Designing a nanobody against a lipocalin-like domain-containing protein

The target is a lipocalin-like domain-containing protein from Lacihabitans.

Target sequence: MRLIGSYIFLLFQIASCNSNSDDMVYSKRDTILGKWQLFETCISPGNACVLRKVKDGVIIEFKANGEYLVSNSNKGDGAFECGGKYEVFEIQTNPSQQAIEFRPSCNKALWTHRLVFNENNTININPLCIEECRYTFKPVD

Starting nanobody, numbered sequentially along the chain: QVQLQESGGGLVQAGGSLRLSCAASGSNFSYVPMGWYRQAPGKQREFVAISVYGGTKYAGSVKGRFTISRDNAKNTVYLQMNSLEPEDTAVYYCNVNKRFVDYWGQGTQVTVSA

Computed backbone of the complex, before any changes:
Amino acid sequence: MRLIGSYIFLLFQIASCNSNSDDMVYSKRDTILGKWQLFETCISPGNACVLRKVKDGVIIEFKANGEYLVSNSNKGDGAFECGGKYEVFEIQTNPSQQAIEFRPSCNKALWTHRLVFNENNTININPLCIEECRYTFKPVD
Amino acid sequence: QVQLQESGGGLVQAGGSLRLSCAASGSNFSYVPMGWYRQAPGKQREFVAISVYGGTKYAGSVKGRFTISRDNAKNTVYLQMNSLEPEDTAVYYCNVNKRFVDYWGQGTQVTVSA
């Protein structure tokens, strides 16, 4: 028992030598202002969500005047089909949680997404999903 | 600030059909999630159907028999209920989720007799 535990422990220690050098890929931001690019989704088909990397994902720029711009967008991208106006707010029933309301200028749509700032300097902008969903954005310049 | 008015409930024989309507009043509801839940006597409120942008979802027990649709110009969601069974007997509630707050109607009774 002790020898099996020691063997597993040694392999784990060797495998973990370089893990912390790759954690800081993204610039720290304290606000959503600036450009963010979708690079990862995790969407549930009815059980555990399926992680996917996104190549050339939508880019959203949040401006201080309450406008947002989009690039790399497609028709049918919901809140990100075109730019428009946005508002960040605290959720009334849980003020420790934030959300964003989007009003695209190309139509009369109203979209509300949950906003999470992650410790790795990414953000999640998640629509209301019946199953689990996460849309993760990285800061870009 | 959001008011919901359901209609279309009633008594129907098994195998019959009903159409429920829910009109929402207040400010802009385009593409706001709207849906239907139900509560049978002695049971917890359960999901039936939801209409979101780009799609709809149904509880397994009603899939293929019930159809949700919406008219965004009227801020109204509909539930077409076909092939009704006695187990569908419940109070049906309209739900709107706006800014992550759930709003509920007063409910409309649906009774399916054998």

All structures here, and all judgments of whether a swap strengthens, weakens or maintains binding, come from computation rather than measurement.

Trial 1. The binder receives V32Q + N97D + F100L. V32, in CDR1, only grazes target L110. In CDR3, N97 rests on target L128, and F100 lies against I91, A99, T112, H113, R114 and L128. The modelled interface deteriorates, so the starting design remains the current lead. The variant has no reliable placement on the target, which leaves no new contacts to read and no way to assign the loss to one swap.

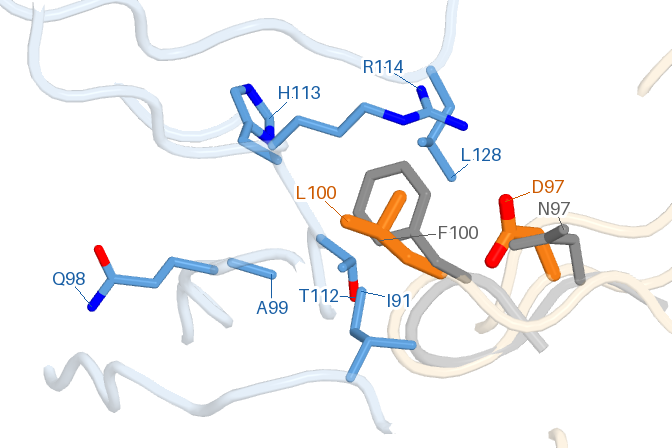
F100L and N97D near target I91, T112, R114 and L128, with old side chains in gray, new ones in orange and target residues in blue. These views use one predicted model apiece and draw its polar contacts as dashes; the text counts only contacts that most of the models share.

Trial 2. The swaps are N28T + N97D. Binder N28, in CDR1, brushes target K108 and L110, while N97 sits against L128. Against the current lead, the modelled interface deteriorates, and both swaps are dropped. No dependable pose emerges. Threonine adds a branch near the backbone and aspartate adds a negative charge, but the contacts do not show which, if either, is responsible.

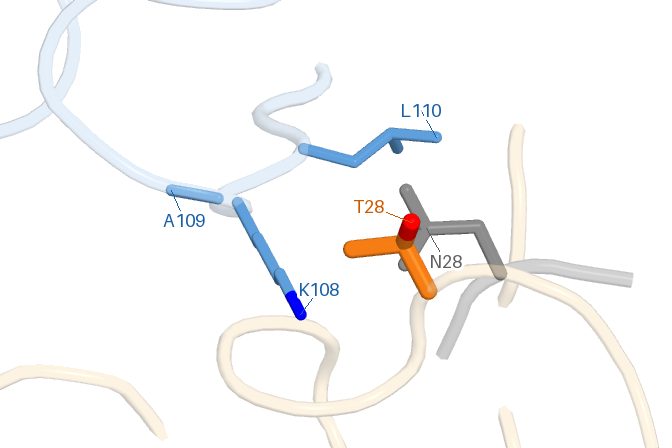
N28T with target K108, A109 and L110.

Trial 3. Y31T + R99H alters CDR1 and CDR3 together. Binder Y31 leans on target A109. Binder R99 forms salt bridges with E87 and E101 on the target's strands and lies against F89. The result is a deterioration of the modelled interface, and the current lead stands. The binding pose becomes uncertain. Histidine is shorter than arginine and mostly uncharged at neutral pH, so it probably serves the glutamates poorly, although Y31T may contribute too.

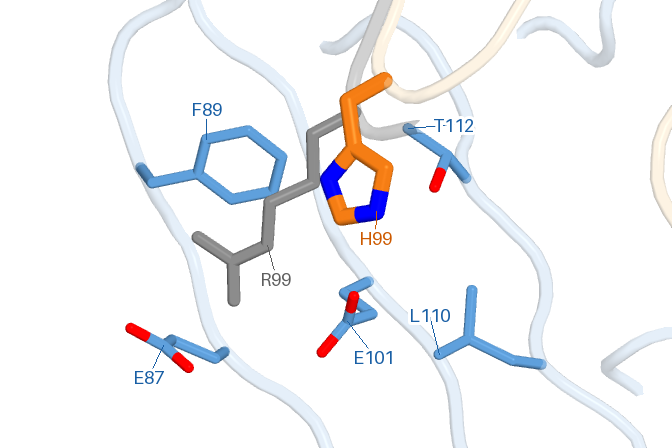
R99H with target E87, F89 and E101.

Trial 4. R99M + F100R changes two CDR3 neighbours: the arginine that pairs with target E87 and E101, and the ring that covers the patch around I91 and L128. The modelled interface deteriorates and the variant is discarded. It finds no trustworthy pose. Shifting the positive charge by one residue plausibly costs twice, since methionine cannot form salt bridges and the new arginine would face a largely nonpolar patch beside the target's own R114.

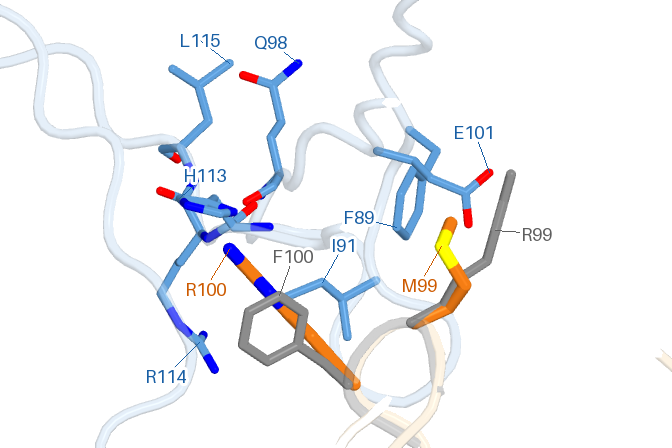
F100R and R99M overlaid on the earlier pose, with target F89, I91, E101 and R114.

Trial 5. Y31A + V32Q falls within CDR1, where binder Y31 contacts target A109 and V32 makes only glancing contact with L110. The modelled interface improves greatly, and this variant becomes the current lead. A31 nestles against target W111, while Q32 hydrogen-bonds to the L110 backbone and to T112. Elsewhere, binder N28 settles on K108 and F100 gains contact with F89. A likely reading is that removing the bulky ring lets the loop approach closely enough for glutamine's amide to find partners. That would fit trial 1, where Q32 appears alongside Y31 without a gain, but neither swap is tested alone.

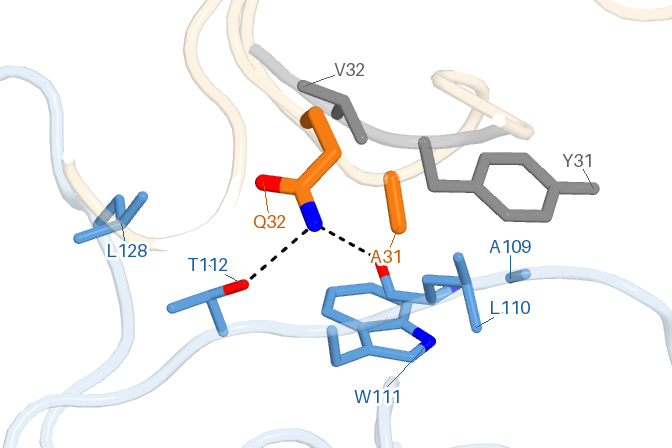
Y31A and V32Q with target A109, L110, W111 and T112.

Trial 6. A31G + Y53I replaces two binder residues that lie against target W111, one from CDR1 and one from CDR2. Here the modelled interface deteriorates sharply, and the current lead keeps both original residues. No convincing pose is found. Glycine removes a methyl group and loosens the backbone, while isoleucine lacks tyrosine's flat face, so the tryptophan may lose packing from both loops.

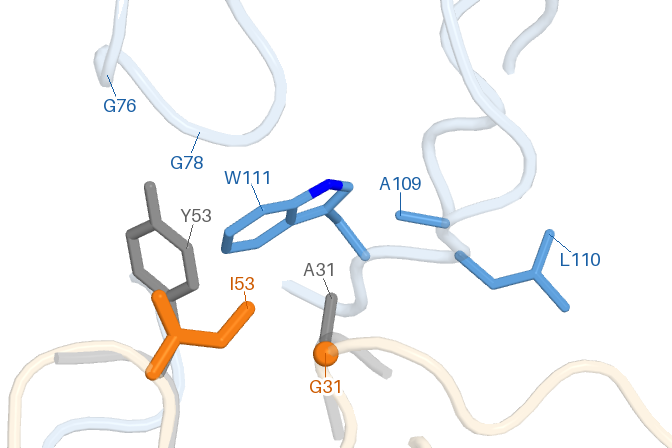
Y53I and A31G overlaid on the earlier pose, with target G76, G78 and W111.

Trial 7. N97D + F100L is applied to the current lead, which carries A31 and Q32. Binder N97 now has no persistent contact, and F100 touches target F89, I91, A99, T112, R114 and L128. The modelled interface improves, and both swaps are carried forward. D97 just reaches L128. L100 keeps I91, T112, R114 and L128 but gives up F89 and A99. Leucine may fit this patch more comfortably once CDR1 is reseated, though the contacts do not explain the gain. Note that this variant differs from that of trial 1 only by Y31A. The value of a set of swaps can therefore depend on a single other position.

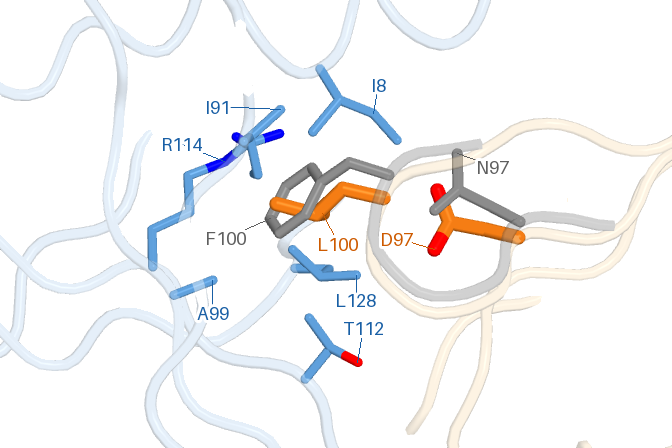
F100L and N97D, with the old binder overlaid on the new pose, near target I91, T112, R114 and L128.

Trial 8. The next pair is G55S + D102R. Binder G55, in CDR2, lightly touches target I130, and D102, in CDR3, has no lasting contact. A large deterioration of the modelled interface follows, and neither swap is kept. The pose is unresolved, and such sparse contacts offer little explanation. Glycine may permit a turn that serine strains, or the charge reversal may be unwelcome near the target's arginines.

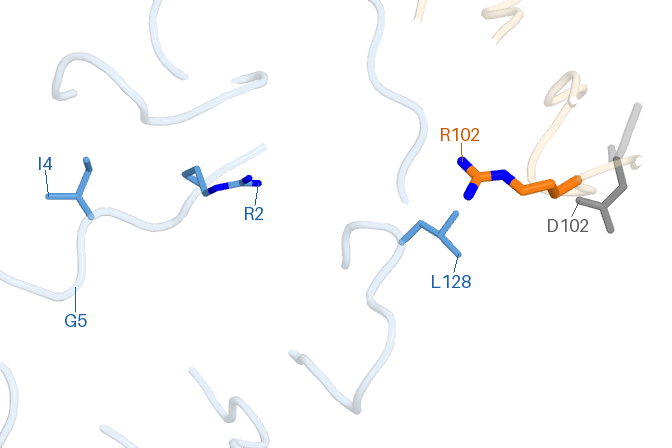
D102R with target R2, I4, G5 and L128.

Trial 9. In N28Q + R99H, the binder gives up an asparagine resting on target K108 and the arginine paired with E87 and E101. That arginine also lies against F89, close to the like charge of target R103. The modelled interface deteriorates markedly, leaving the current lead in place. The variant cannot be positioned with confidence. As in trial 3, weakened charge pairing is a reasonable suspect, and any relief from repulsion by R103 seems not to compensate. The longer amide at 28 could also matter.

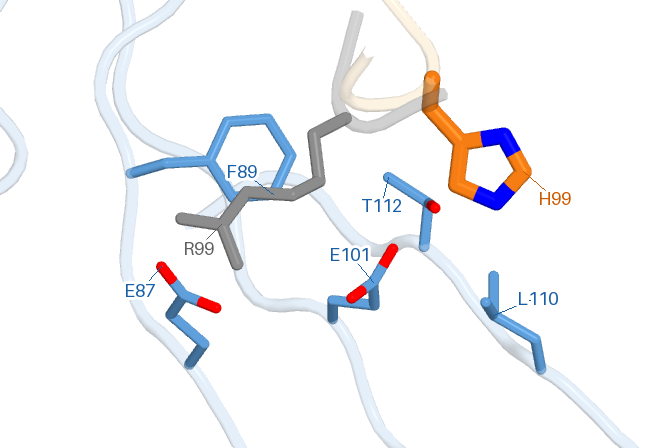
R99H with target E87, F89, E101 and T112.

Trial 10. V52I + R99P combines a CDR2 swap with a CDR3 swap. Binder V52 sits against target I130, and R99 holds the salt bridges to E87 and E101. The modelled interface deteriorates severely, so the pair is set aside. There is no credible pose to inspect. Isoleucine adds only one carbon, whereas proline removes the charge and constrains the backbone, making R99P the likelier cause.

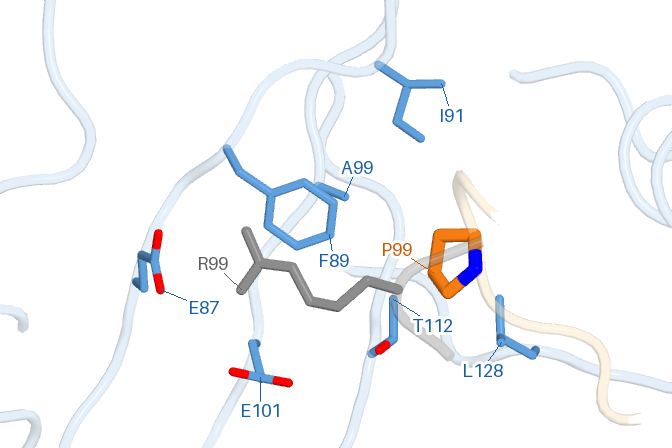
R99P overlaid on the earlier pose, with target E87, F89 and E101.

Trial 11. With Y53N + R99I, the residues replaced are the binder's tyrosine on target W111 and its arginine between E87, E101 and F89. Relative to the current lead, the modelled interface deteriorates heavily, and the swaps are not retained. Again no pose is well supported. Isoleucine could offer F89 a nonpolar surface but has no charge for the glutamates, and asparagine is probably too small and polar to cover W111 as tyrosine does.

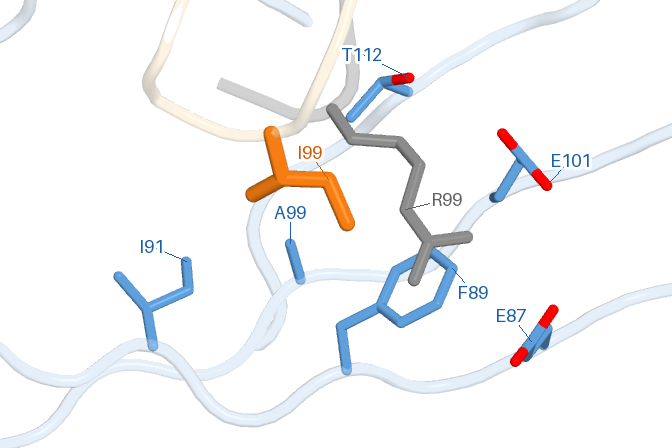
R99I with target E87, F89, I91 and E101.

Trial 12. The binder takes S27N + K98Y + D102L. S27, in CDR1, skims target L110, while K98 and D102, in CDR3, make no steady contact. The modelled interface improves, and the variant takes over as the current lead. N27 hydrogen-bonds to target R103 and lies against L110, Y98 also packs against L110, and L102 remains without a regular partner. Binder N28 gains contact with A109 and a backbone-to-backbone hydrogen bond with L110, and F29 joins the packing around that leucine. In exchange, Q32 loses its bond to the L110 backbone, and R99 loses packing against E101 while keeping the salt bridge. Enclosing L110 from both loops probably drives the gain, though the three swaps cannot be separated.

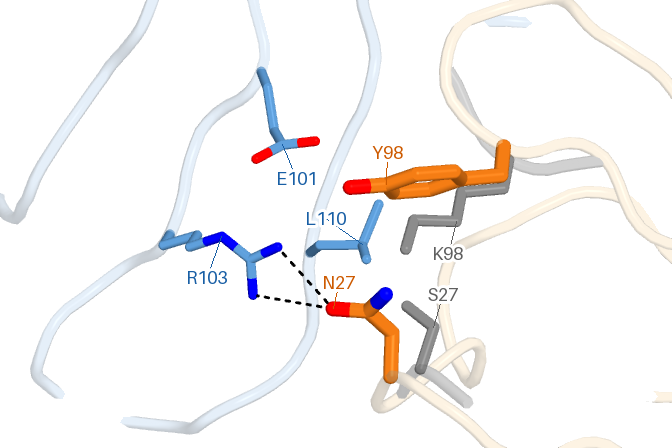
S27N and K98Y with target E101, R103 and L110.

Trial 13. P33E + V101I acts on binder P33, which rests on target L128, and V101, which rests on Q92. The modelled interface deteriorates substantially, and the current lead is unchanged. The variant lacks a reliable pose. Glutamate would put a charge against a leucine and remove proline's rigidity, which seems more disruptive than the modest enlargement at 101.

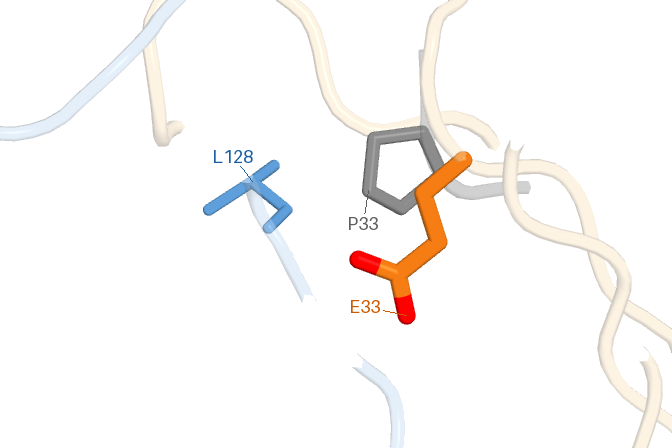
P33E with target L128.

Trial 14. The swaps are V52I + Y98S, at binder residues that contact target I130 and L110 respectively. The modelled interface deteriorates by a wide margin, so V52 and Y98 stay. This time the contacts can be read. I52 still meets I130, but S98 holds no steady contact. Binder N27 loses its hydrogen bond to R103, and N28 loses both its A109 contact and its backbone bond with L110. New hydrogen bonds, from N28 to the K108 backbone and from Q32 to the L110 backbone, evidently do not compensate. The pattern suggests that the Y98 ring helps hold CDR1 around L110, although V52I is not cleared.

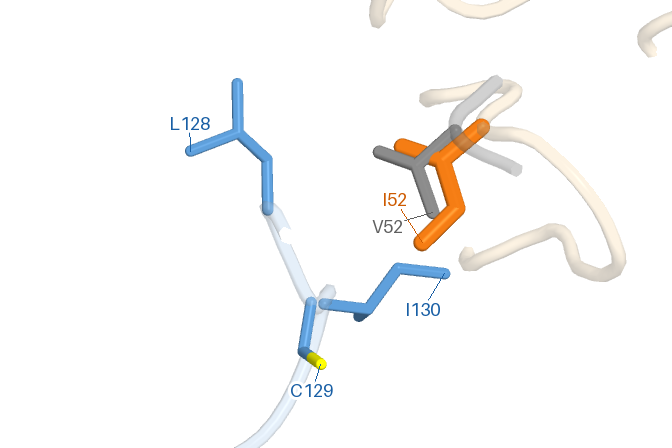
V52I with target L128, C129 and I130.

Trial 15. P33A + L100W changes two binder residues that share target L128, with L100 also touching I91, T112 and R114. The outcome is a steep deterioration of the modelled interface, and the current lead is retained. No pose can be assigned with confidence. Tryptophan may be too large for a site that accommodates leucine or phenylalanine, and alanine offers less surface and rigidity than proline.

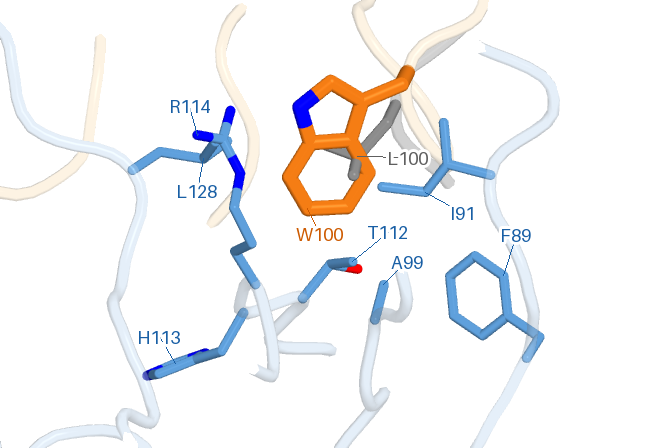
L100W with target I91, T112, R114 and L128.

The best design overall is that of trial 12, carrying S27N + Y31A + V32Q + N97D + K98Y + F100L + D102L. Its modelled interface is confidently placed and greatly improved over the start.

Final sequence: QVQLQESGGGLVQAGGSLRLSCAASGNNFSAQPMGWYRQAPGKQREFVAISVYGGTKYAGSVKGRFTISRDNAKNTVYLQMNSLEPEDTAVYYCNVDYRLVLYWGQGTQVTVSA

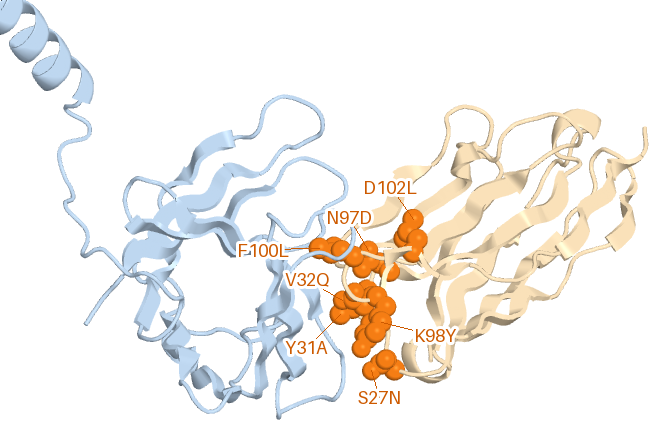
The whole final complex, with the target in pale blue, the binder in pale orange and side chains that differ from the start as orange spheres.

For this target, the predictions favor a binder that wraps L110 and covers W111. Around L110, they favor an aromatic side chain at binder position 98, supported by F29 and by amides at 27, 28 and 32. N27 reaches target R103, the N28 backbone pairs with that of L110, and Q32 bonds to T112. Against W111, they favor a small alanine at 31 and a tyrosine at 53, which also hydrogen-bonds to the target's G76 backbone.

On the target's strands, the predictions favor a long, positive arginine at binder position 99 for E87 and E101, and a medium-sized hydrophobic residue at 100 for the patch around I91 and L128. Binder P33 adds packing on L128, V101 meets Q92, and I50, V52 and K57 cover I130.

The modelled interface deteriorates in every variant that replaces R99, Y53 or P33, shrinks Y98 to serine, or puts arginine or tryptophan at 100. These are the swaps the predictions suggest avoiding, bearing in mind that each was tested together with another.